# Tuning a nanobody against CutA

The target is the divalent-cation tolerance protein CutA from a Candidatus Saccharibacteria bacterium: MRKLCYLTLTCDDSEKEVIANALLEKHLIVCAKFLPVNAMYWWQGSIANENEVMLFMESADDLFEEIERELKKIHSYDTFVLTQIAINNINEDARKWMEGELKTGEQ

The starting nanobody (VHH) is: QVQLVETGGGLVQPGGSLKLSCAASGSVSSFKYVGWYRQAPGKQRELVATMFSDGSTLSEDSVKGRFTISRDNAKNTVYLQMNSLKPEDTAVYYCNAAESRPRGAFYWGQGTQVTVSS

This is the structural model for those sequences.
């Protein structure tokens, strides 16, 4: 049984649609939700404060490396944070939908 | 500083064609991607087409087969060829580009009006 997951990624508001569409068109994710966030983080010895968008995406564990490769081509951040969160349980209709839309995993 | 300037908008009849241009002050091939958005009155701005640095493209479903994004690196210009125009294509069209930076760098043109009506 394929392992399903959430993926999180932050980006600037100006590129949320480019990133989401690039991943959706390749069937690497089935959904991207855009959550406006205010982020504080360590940067060059100081705490930065920025507005960003968090993409909250639905995918599968076996697609993570391919998604990372695609993001390296298109994401404008020099360093981005892609996080995978395991889905321990999901309702059957949602599982069927996600498995039907996602690209089949590579070996 | 990077500047993007759109030209080529105008009034056209349904079924007609227009070619939009976006002249950039920096090298077009050095951007992570360049593209076009549009915004109709009272609607949210929507992505129309994107070209990535490797030459691959994305287009919104409603314009696939009708609109083509291209670039001319010698002229430092990005184009949107719009064919088979429909009244629902009426909008302000904006050129957009992104550079790779620690937090990205994003540039927008001023927009050019496209009006499709008889």

Numbering is sequential along each chain, with no antibody scheme. All structures and binding outcomes here are computer predictions based on a modelled interface, not measurements.

The site has two parts. A helical face of CutA, including Ser14, Glu15, Val18 and Ile74, meets the nanobody's CDR1, CDR2 and framework. Beside it, CDR3 runs along the target's Ser76–Asp78 loop and reaches the strand residues Tyr41, Trp43 and Glu52. Every mutation is in the nanobody, and each variant is built on, and compared with, the running best.

## CDR3 along the target's loop and strands

The first variant is p.Ser100Asp + p.Pro102Ile. Ser100 hydrogen-bonds to target Asp78, and Pro102 rests against target Trp43. Predicted affinity is much lower, and the nanobody has no reliable placement. An aspartate may repel Asp78, and losing proline may loosen CDR3, but the two effects can't be separated.

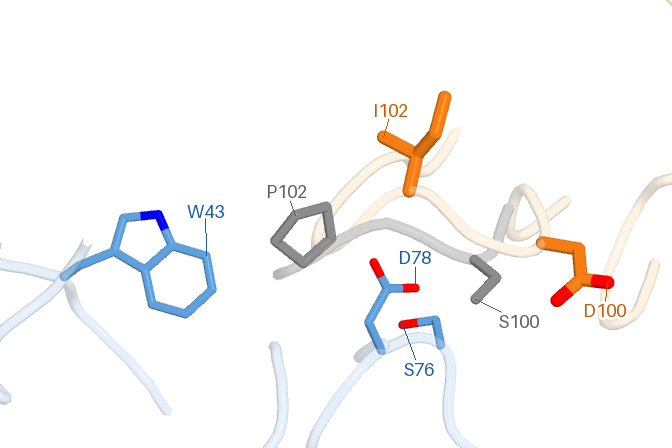
Here p.Ser100Asp + p.Pro102Ile is overlaid on the earlier pose, with old side chains gray, new ones orange, and target Trp43, Ser76 and Asp78 blue. Each close-up shows one of several predicted models, with close polar atoms joined by dashes; only those that persist from model to model count as bonds in the text.

Next, p.Ser100Arg + p.Gly104Leu changes the same serine and a glycine that only grazes target Ser76 and Tyr77. The modelled interaction gets much weaker, leaving no trustworthy contacts to inspect. Arginine looks like a natural partner for target Asp78, but either larger side chain could crowd the loop.

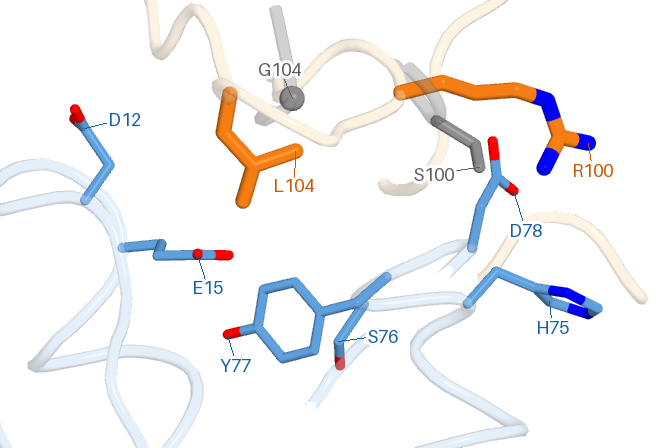
The pair p.Ser100Arg + p.Gly104Leu is shown with target Asp12, Glu15 and His75 through Asp78.

In p.Pro102Val + p.Arg103Asn, the proline on target Trp43 changes along with its neighbour. Arg103 lies against target Tyr41 and Tyr77, hydrogen-bonds to the former, and forms a salt bridge with target Glu52. This is predicted to weaken binding greatly, and the pose becomes uncertain. Asparagine lacks arginine's reach and charge, a plausible cause, though the proline may matter too.

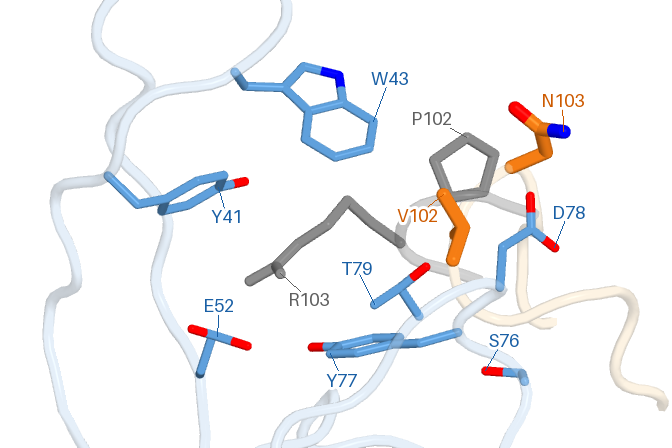
An overlay on the earlier pose shows p.Pro102Val + p.Arg103Asn near target Tyr41, Trp43, Glu52 and Tyr77.

## CDR1 and CDR2 on the helical face

The variant p.Tyr33Trp + p.Leu58Gly alters two helix contacts. Tyr33 hydrogen-bonds to target Glu15 and touches Val18, while Leu58 covers target Asn21, Ala22 and Glu25. Predicted affinity is far lower, with no dependable binding geometry. Tryptophan may be too bulky, and glycine has no side chain to replace leucine's packing.

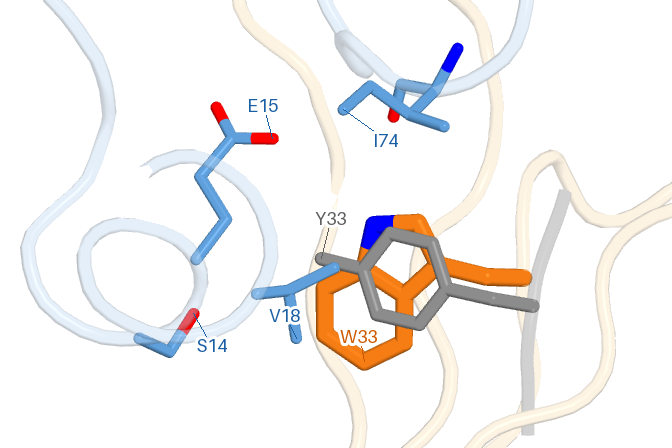
The p.Tyr33Trp mutation appears beside target Ser14, Glu15, Val18 and Ile74.

On its own, p.Tyr33Gly removes the ring that meets target Glu15 and Val18. The modelled interaction becomes much weaker, and no clear pose emerges. This suggests that position 33 needs a side chain for packing, hydrogen bonding or both.

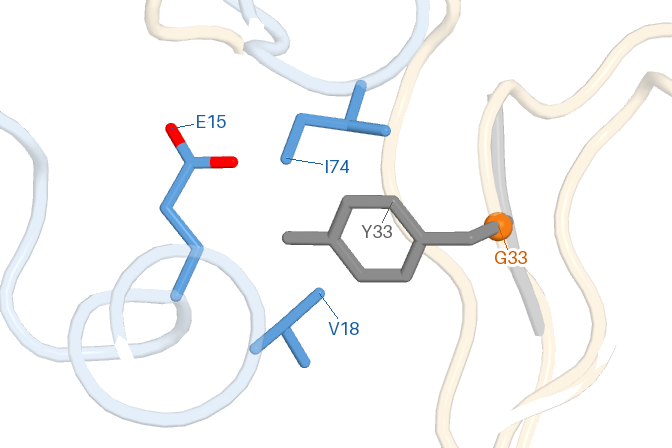
Laid onto the earlier pose, p.Tyr33Gly is shown with target Glu15, Val18 and Ile74.

With p.Phe52Met + p.Glu99Gln, the residues replaced are Phe52, which sits on target Val18 and Ile74, and Glu99 of CDR3, which just brushes target Ser76. Binding is predicted to weaken sharply, and the complex is poorly defined. Flexible methionine may cover that hydrophobic patch less well than a flat ring, although this variant doesn't isolate it.

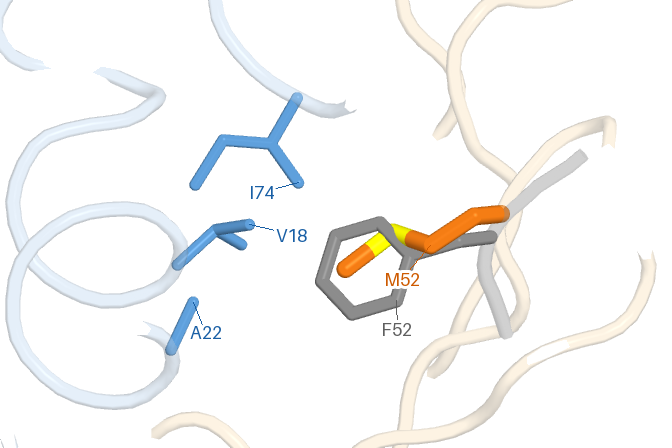
Target Val18, Ala22 and Ile74 are drawn around p.Phe52Met.

## The polar side of CDR3

Next comes p.Ser100Arg + p.Arg103Trp, replacing the serine bonded to target Asp78 and the arginine paired with target Glu52. Predicted affinity is much lower, without a credible docking arrangement. Tryptophan could in principle stack on the target's tyrosines, but it can't keep the salt bridge, and arginine may not fit at 100.

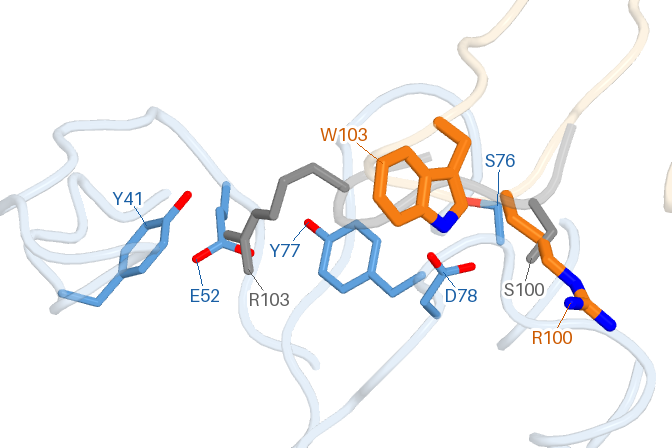
The earlier pose carries an overlay of p.Ser100Arg + p.Arg103Trp, with target Tyr41, Glu52, Tyr77 and Asp78.

The pair p.Arg103Asp + p.Phe106Tyr changes that same arginine and Phe106, which lies against target Asp12, Ser14, Glu15 and Ser76. The modelled interaction gets far weaker, and its geometry is unreliable. Aspartate probably repels target Glu52, so little can be concluded about the tyrosine.

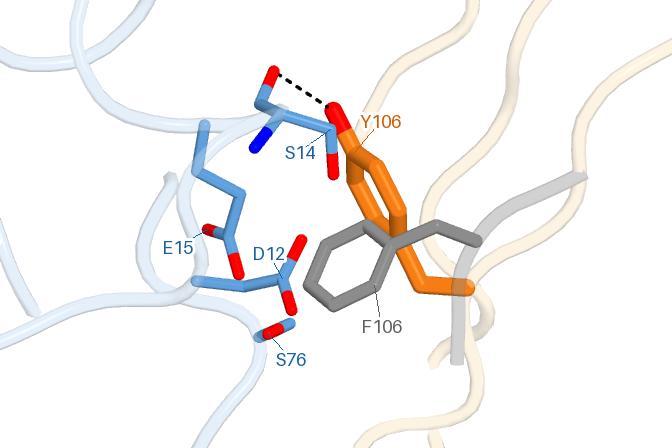
This view shows p.Phe106Tyr among target Asp12, Ser14, Glu15 and Ser76.

The single mutation p.Glu99Lys reverses the charge of a residue that hardly reaches target Ser76. It is predicted to weaken binding greatly, and the nanobody can't be placed with confidence. Direct contacts don't explain this; a lysine might disturb CDR3's own conformation.

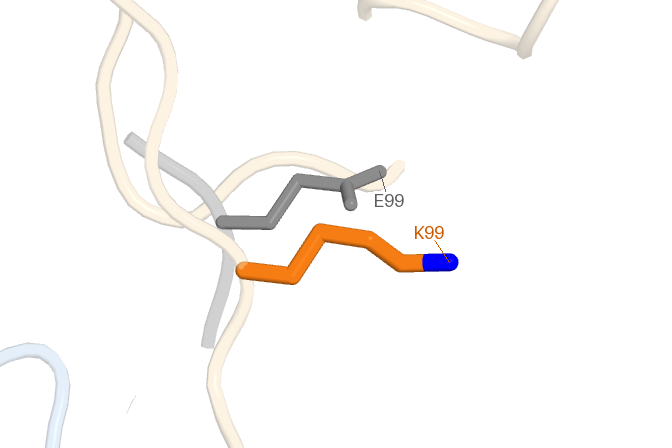
The p.Glu99Lys mutation is shown with no target residue near enough to draw.

## Contacts across the helices and strands

In p.Tyr33His, a smaller ring replaces the tyrosine that bonds to target Glu15 and touches Val18. Predicted affinity is higher, and this becomes the running best. His33 keeps both contacts and also packs against Glu15. Elsewhere, the backbone of binder Leu47 gains a hydrogen bond to target Glu17, and binder Trp108 takes over from Phe106 against target Ser14. A compact polar ring may let the nanobody settle closer to the helix.

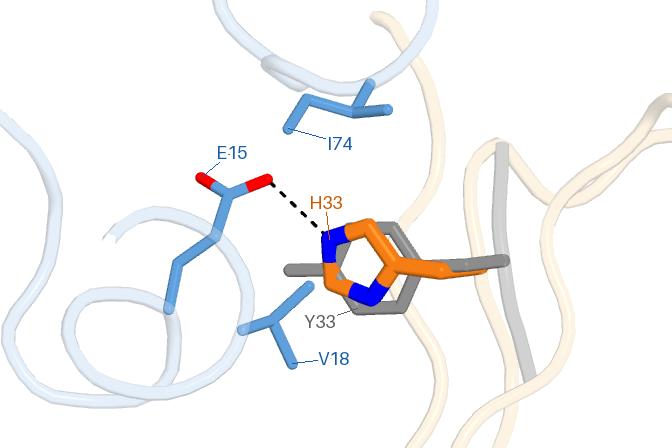
Target Glu15, Val18 and Ile74 accompany p.Tyr33His.

With His33 carried forward, p.Ser100Met + p.Arg103Asp replaces the partners of target Asp78 and Glu52. The modelled interaction is much weaker, with no convincing pose. Methionine can't supply serine's hydrogen bond, and aspartate again brings negative charge toward a glutamate; either could be responsible.

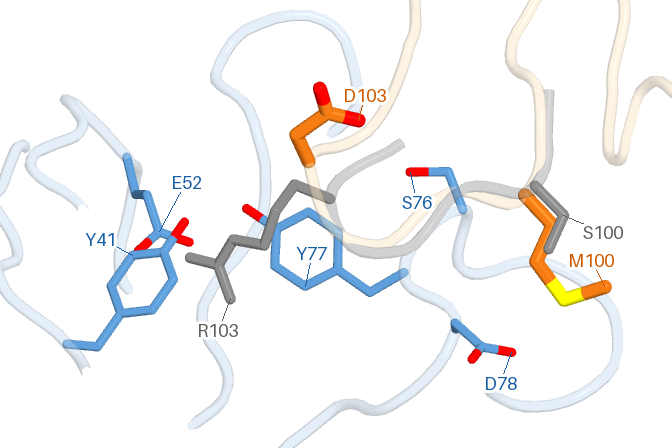
The pair p.Ser100Met + p.Arg103Asp appears with target Tyr41, Glu52 and Ser76 through Asp78.

In CDR1, p.Lys32Tyr replaces a lysine that hydrogen-bonds to the backbone of target Lys72. Predicted affinity is far lower, and the placement is uncertain. Lysine's flexible, positive tip probably suits the exposed carbonyls at the end of this helix better than a rigid ring does.

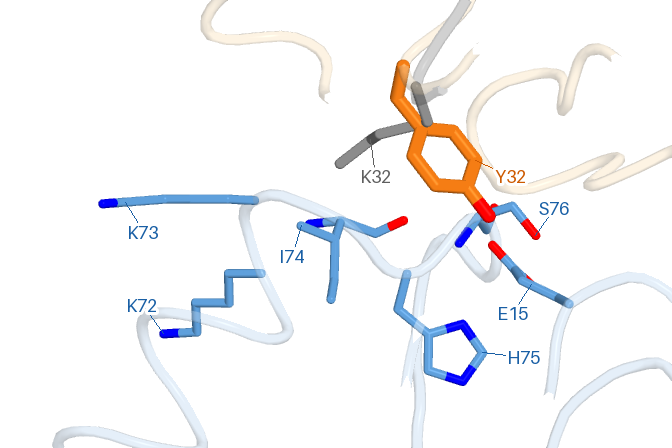
Superposed on the earlier pose, p.Lys32Tyr is shown with target Glu15 and Lys72 through Ser76.

The variant p.Leu58Asn + p.Arg103Val spans the site: Leu58 now covers target Asn21 and Ala22, and Arg103 still engages target Tyr41, Tyr77 and Glu52. It is predicted to weaken binding severely, and no new contacts can be assigned. Both the loss of hydrophobic packing and the loss of a long cation are plausible reasons.

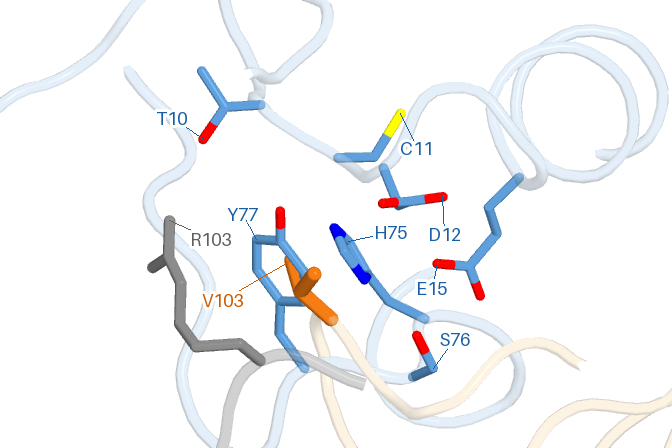
An overlay on the earlier pose shows p.Arg103Val with target residues including Asp12, Glu15, Ser76 and Tyr77.

## CDR3's backbone and the acidic patch

Next is p.Arg101Gly + p.Phe106Ile. Arg101 makes backbone-to-backbone hydrogen bonds with target Ser76 and Asp78, and Phe106 contacts target Asp12, Glu15 and Ser76. The modelled interaction gets stronger, so both mutations join His33 in the running best.

Gly101 keeps the backbone pairing and adds a backbone hydrogen bond to target Asp78, while Ile106 stays against target Asp12 and Glu15. The bonds from binder Ser100 to target Asp78 and from binder Leu47 to target Glu17 are lost. Glycine may let the two loops fit more closely, though this pair alone can't assign the credit.

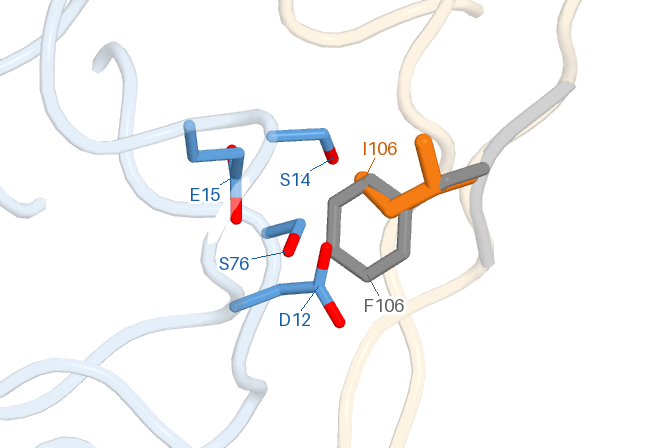
The p.Phe106Ile mutation is drawn beside target Asp12, Ser14, Glu15 and Ser76.

Then p.Gly101Met puts a side chain back on the residue paired with target Ser76 and Asp78. Predicted affinity is lower, so glycine stays. Met101 keeps the pairing but loses the extra bond to Asp78, while the bonds from binder Ser100 and Leu47 return. That is the pattern seen with arginine, suggesting that glycine allows a backbone arrangement that these long side chains discourage.

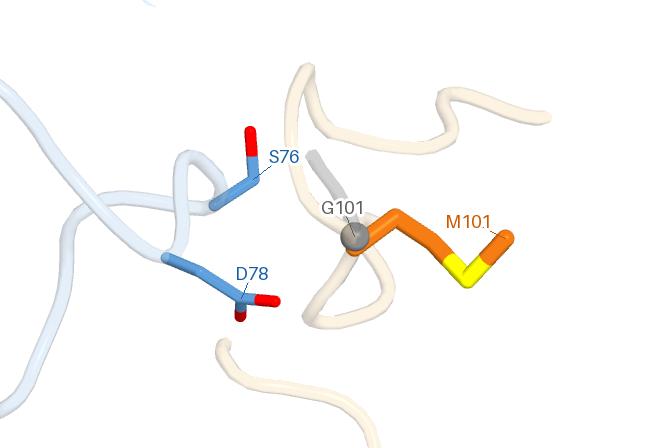
Target Ser76 and Asp78 are shown with p.Gly101Met.

In p.Thr50Asn + p.Ile106Arg, the outgoing threonine touches target Val18, and the isoleucine lies on the target's acidic Asp12 and Glu15. Binding is predicted to be much weaker. Yet Asn50 still touches Val18, and Arg106 keeps the packing while adding a salt bridge to Asp12 and a hydrogen bond to target Ser76. The contacts don't account for the result. Asparagine may suit the valine poorly, or arginine may be costly to accommodate.

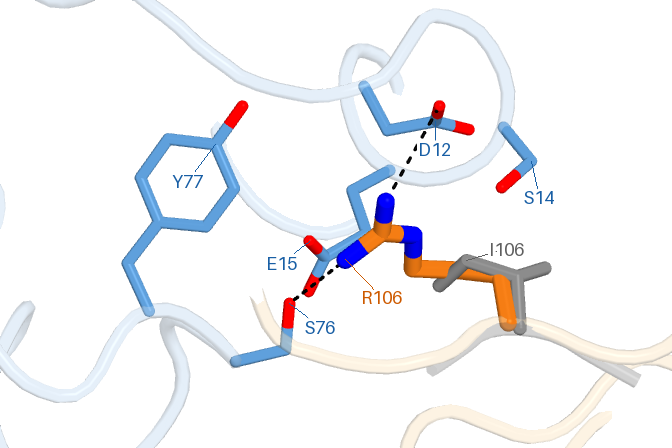
This close-up shows p.Ile106Arg with target Asp12, Ser14, Glu15, Ser76 and Tyr77.

The pair p.Asn96Ser + p.Gly104Tyr changes two marginal contacts, Asn96 near target Ser14 and Gly104 near target Ser76 and Tyr77. The modelled interaction gets far weaker and has no well-defined pose. As with the earlier leucine, bulk at 104 may distort CDR3, but both variants carry another mutation.

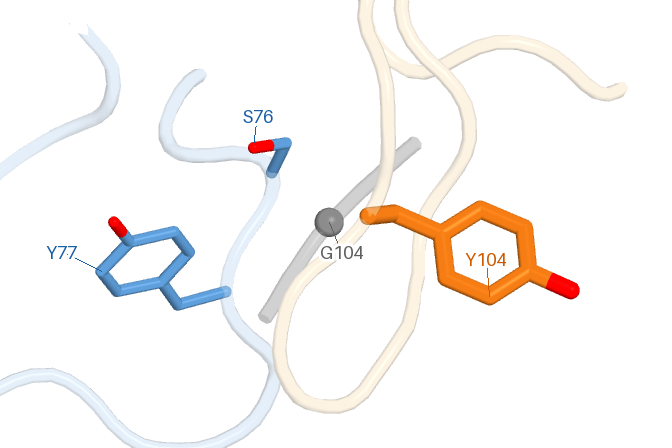
The p.Gly104Tyr mutation appears next to target Ser76 and Tyr77.

With p.Glu99Gln + p.Ile106His, the changes fall on the glutamate skimming target Ser76 and the isoleucine on target Asp12 and Glu15. Predicted affinity is higher, and both are carried forward. Gln99 remains peripheral, while His106 keeps the packing and hydrogen-bonds to target Glu15 and Ser76. A small polar ring seems suited to this patch, although removing a negative charge near an acidic surface may also help.

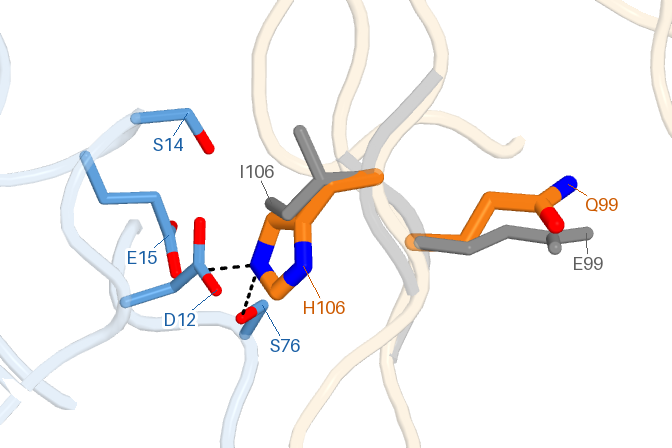
Target Asp12, Ser14, Glu15 and Ser76 are drawn with p.Glu99Gln + p.Ile106His.

The variant p.Pro102Arg + p.Arg103Pro swaps two neighbours. Pro102 rests on target Trp43, and Arg103 now hydrogen-bonds to both target Tyr41 and Tyr77, besides packing against them and pairing with target Glu52. The swap is predicted to weaken binding greatly. Arg102 lies against target Trp43 and Asp78, but Pro103 retains only the packing on Tyr77. Binder His106 trades its bond to target Glu15 for one to Ser14, and binder Lys32 gains one to the backbone of target His75. The arginine's value probably depends on its exact position, since net charge is unchanged.

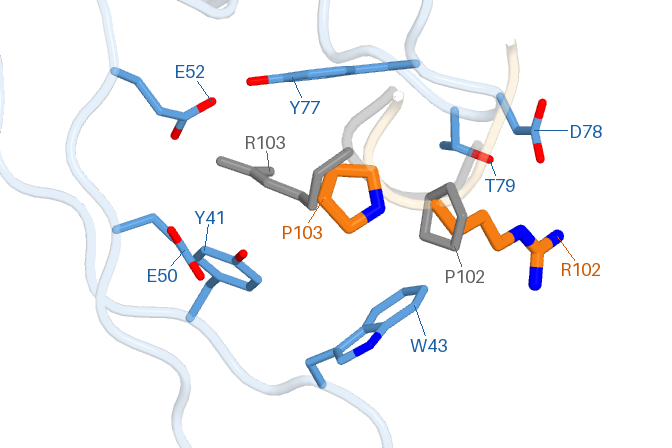
The pair p.Pro102Arg + p.Arg103Pro is shown with target Tyr41, Trp43, Glu52, Tyr77 and Asp78.

## The whole interface

The best design overall is p.Tyr33His + p.Glu99Gln + p.Arg101Gly + p.Phe106His, with much higher predicted affinity than the start and a confidently modelled interface.

Its sequence is: QVQLVETGGGLVQPGGSLKLSCAASGSVSSFKHVGWYRQAPGKQRELVATMFSDGSTLSEDSVKGRFTISRDNAKNTVYLQMNSLKPEDTAVYYCNAAQSGPRGAHYWGQGTQVTVSS

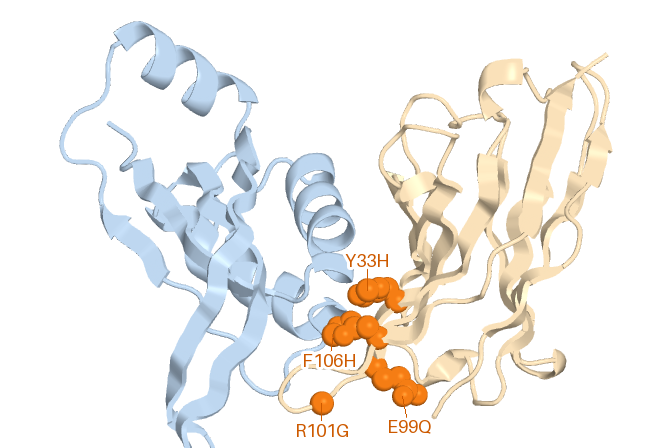
The final complex shows CutA in pale blue and the nanobody in pale orange, with side chains that differ from the start as orange spheres.

On CutA's helical face, the predictions favor histidine at binder position 33, packing against and hydrogen-bonding to target Glu15, and lysine at 32, reaching the backbone of target Lys72. Single mutations support both. The best design also keeps Leu47, Thr50 and Phe52 around target Val18 and Leu58 further along the helix, though none is tested alone.

In CDR3, they favor glycine at 101 for backbone pairing with the target's Ser76–Asp78 loop. On the less direct evidence of paired mutations, they also favor Pro102 against target Trp43, Arg103 reaching the target's tyrosines and Glu52, small residues at 100 and 104, and histidine at 106 together with neutral glutamine at 99.

They disfavor glycine at 33, tyrosine at 32, lysine at 99, methionine at 101 and every tested combination that replaces Arg103. Overall, the modelled site prefers compact hydrogen-bonding rings around its Glu15, hydrophobic cover over its Val18, and a CDR3 that lies close along its loop without added bulk.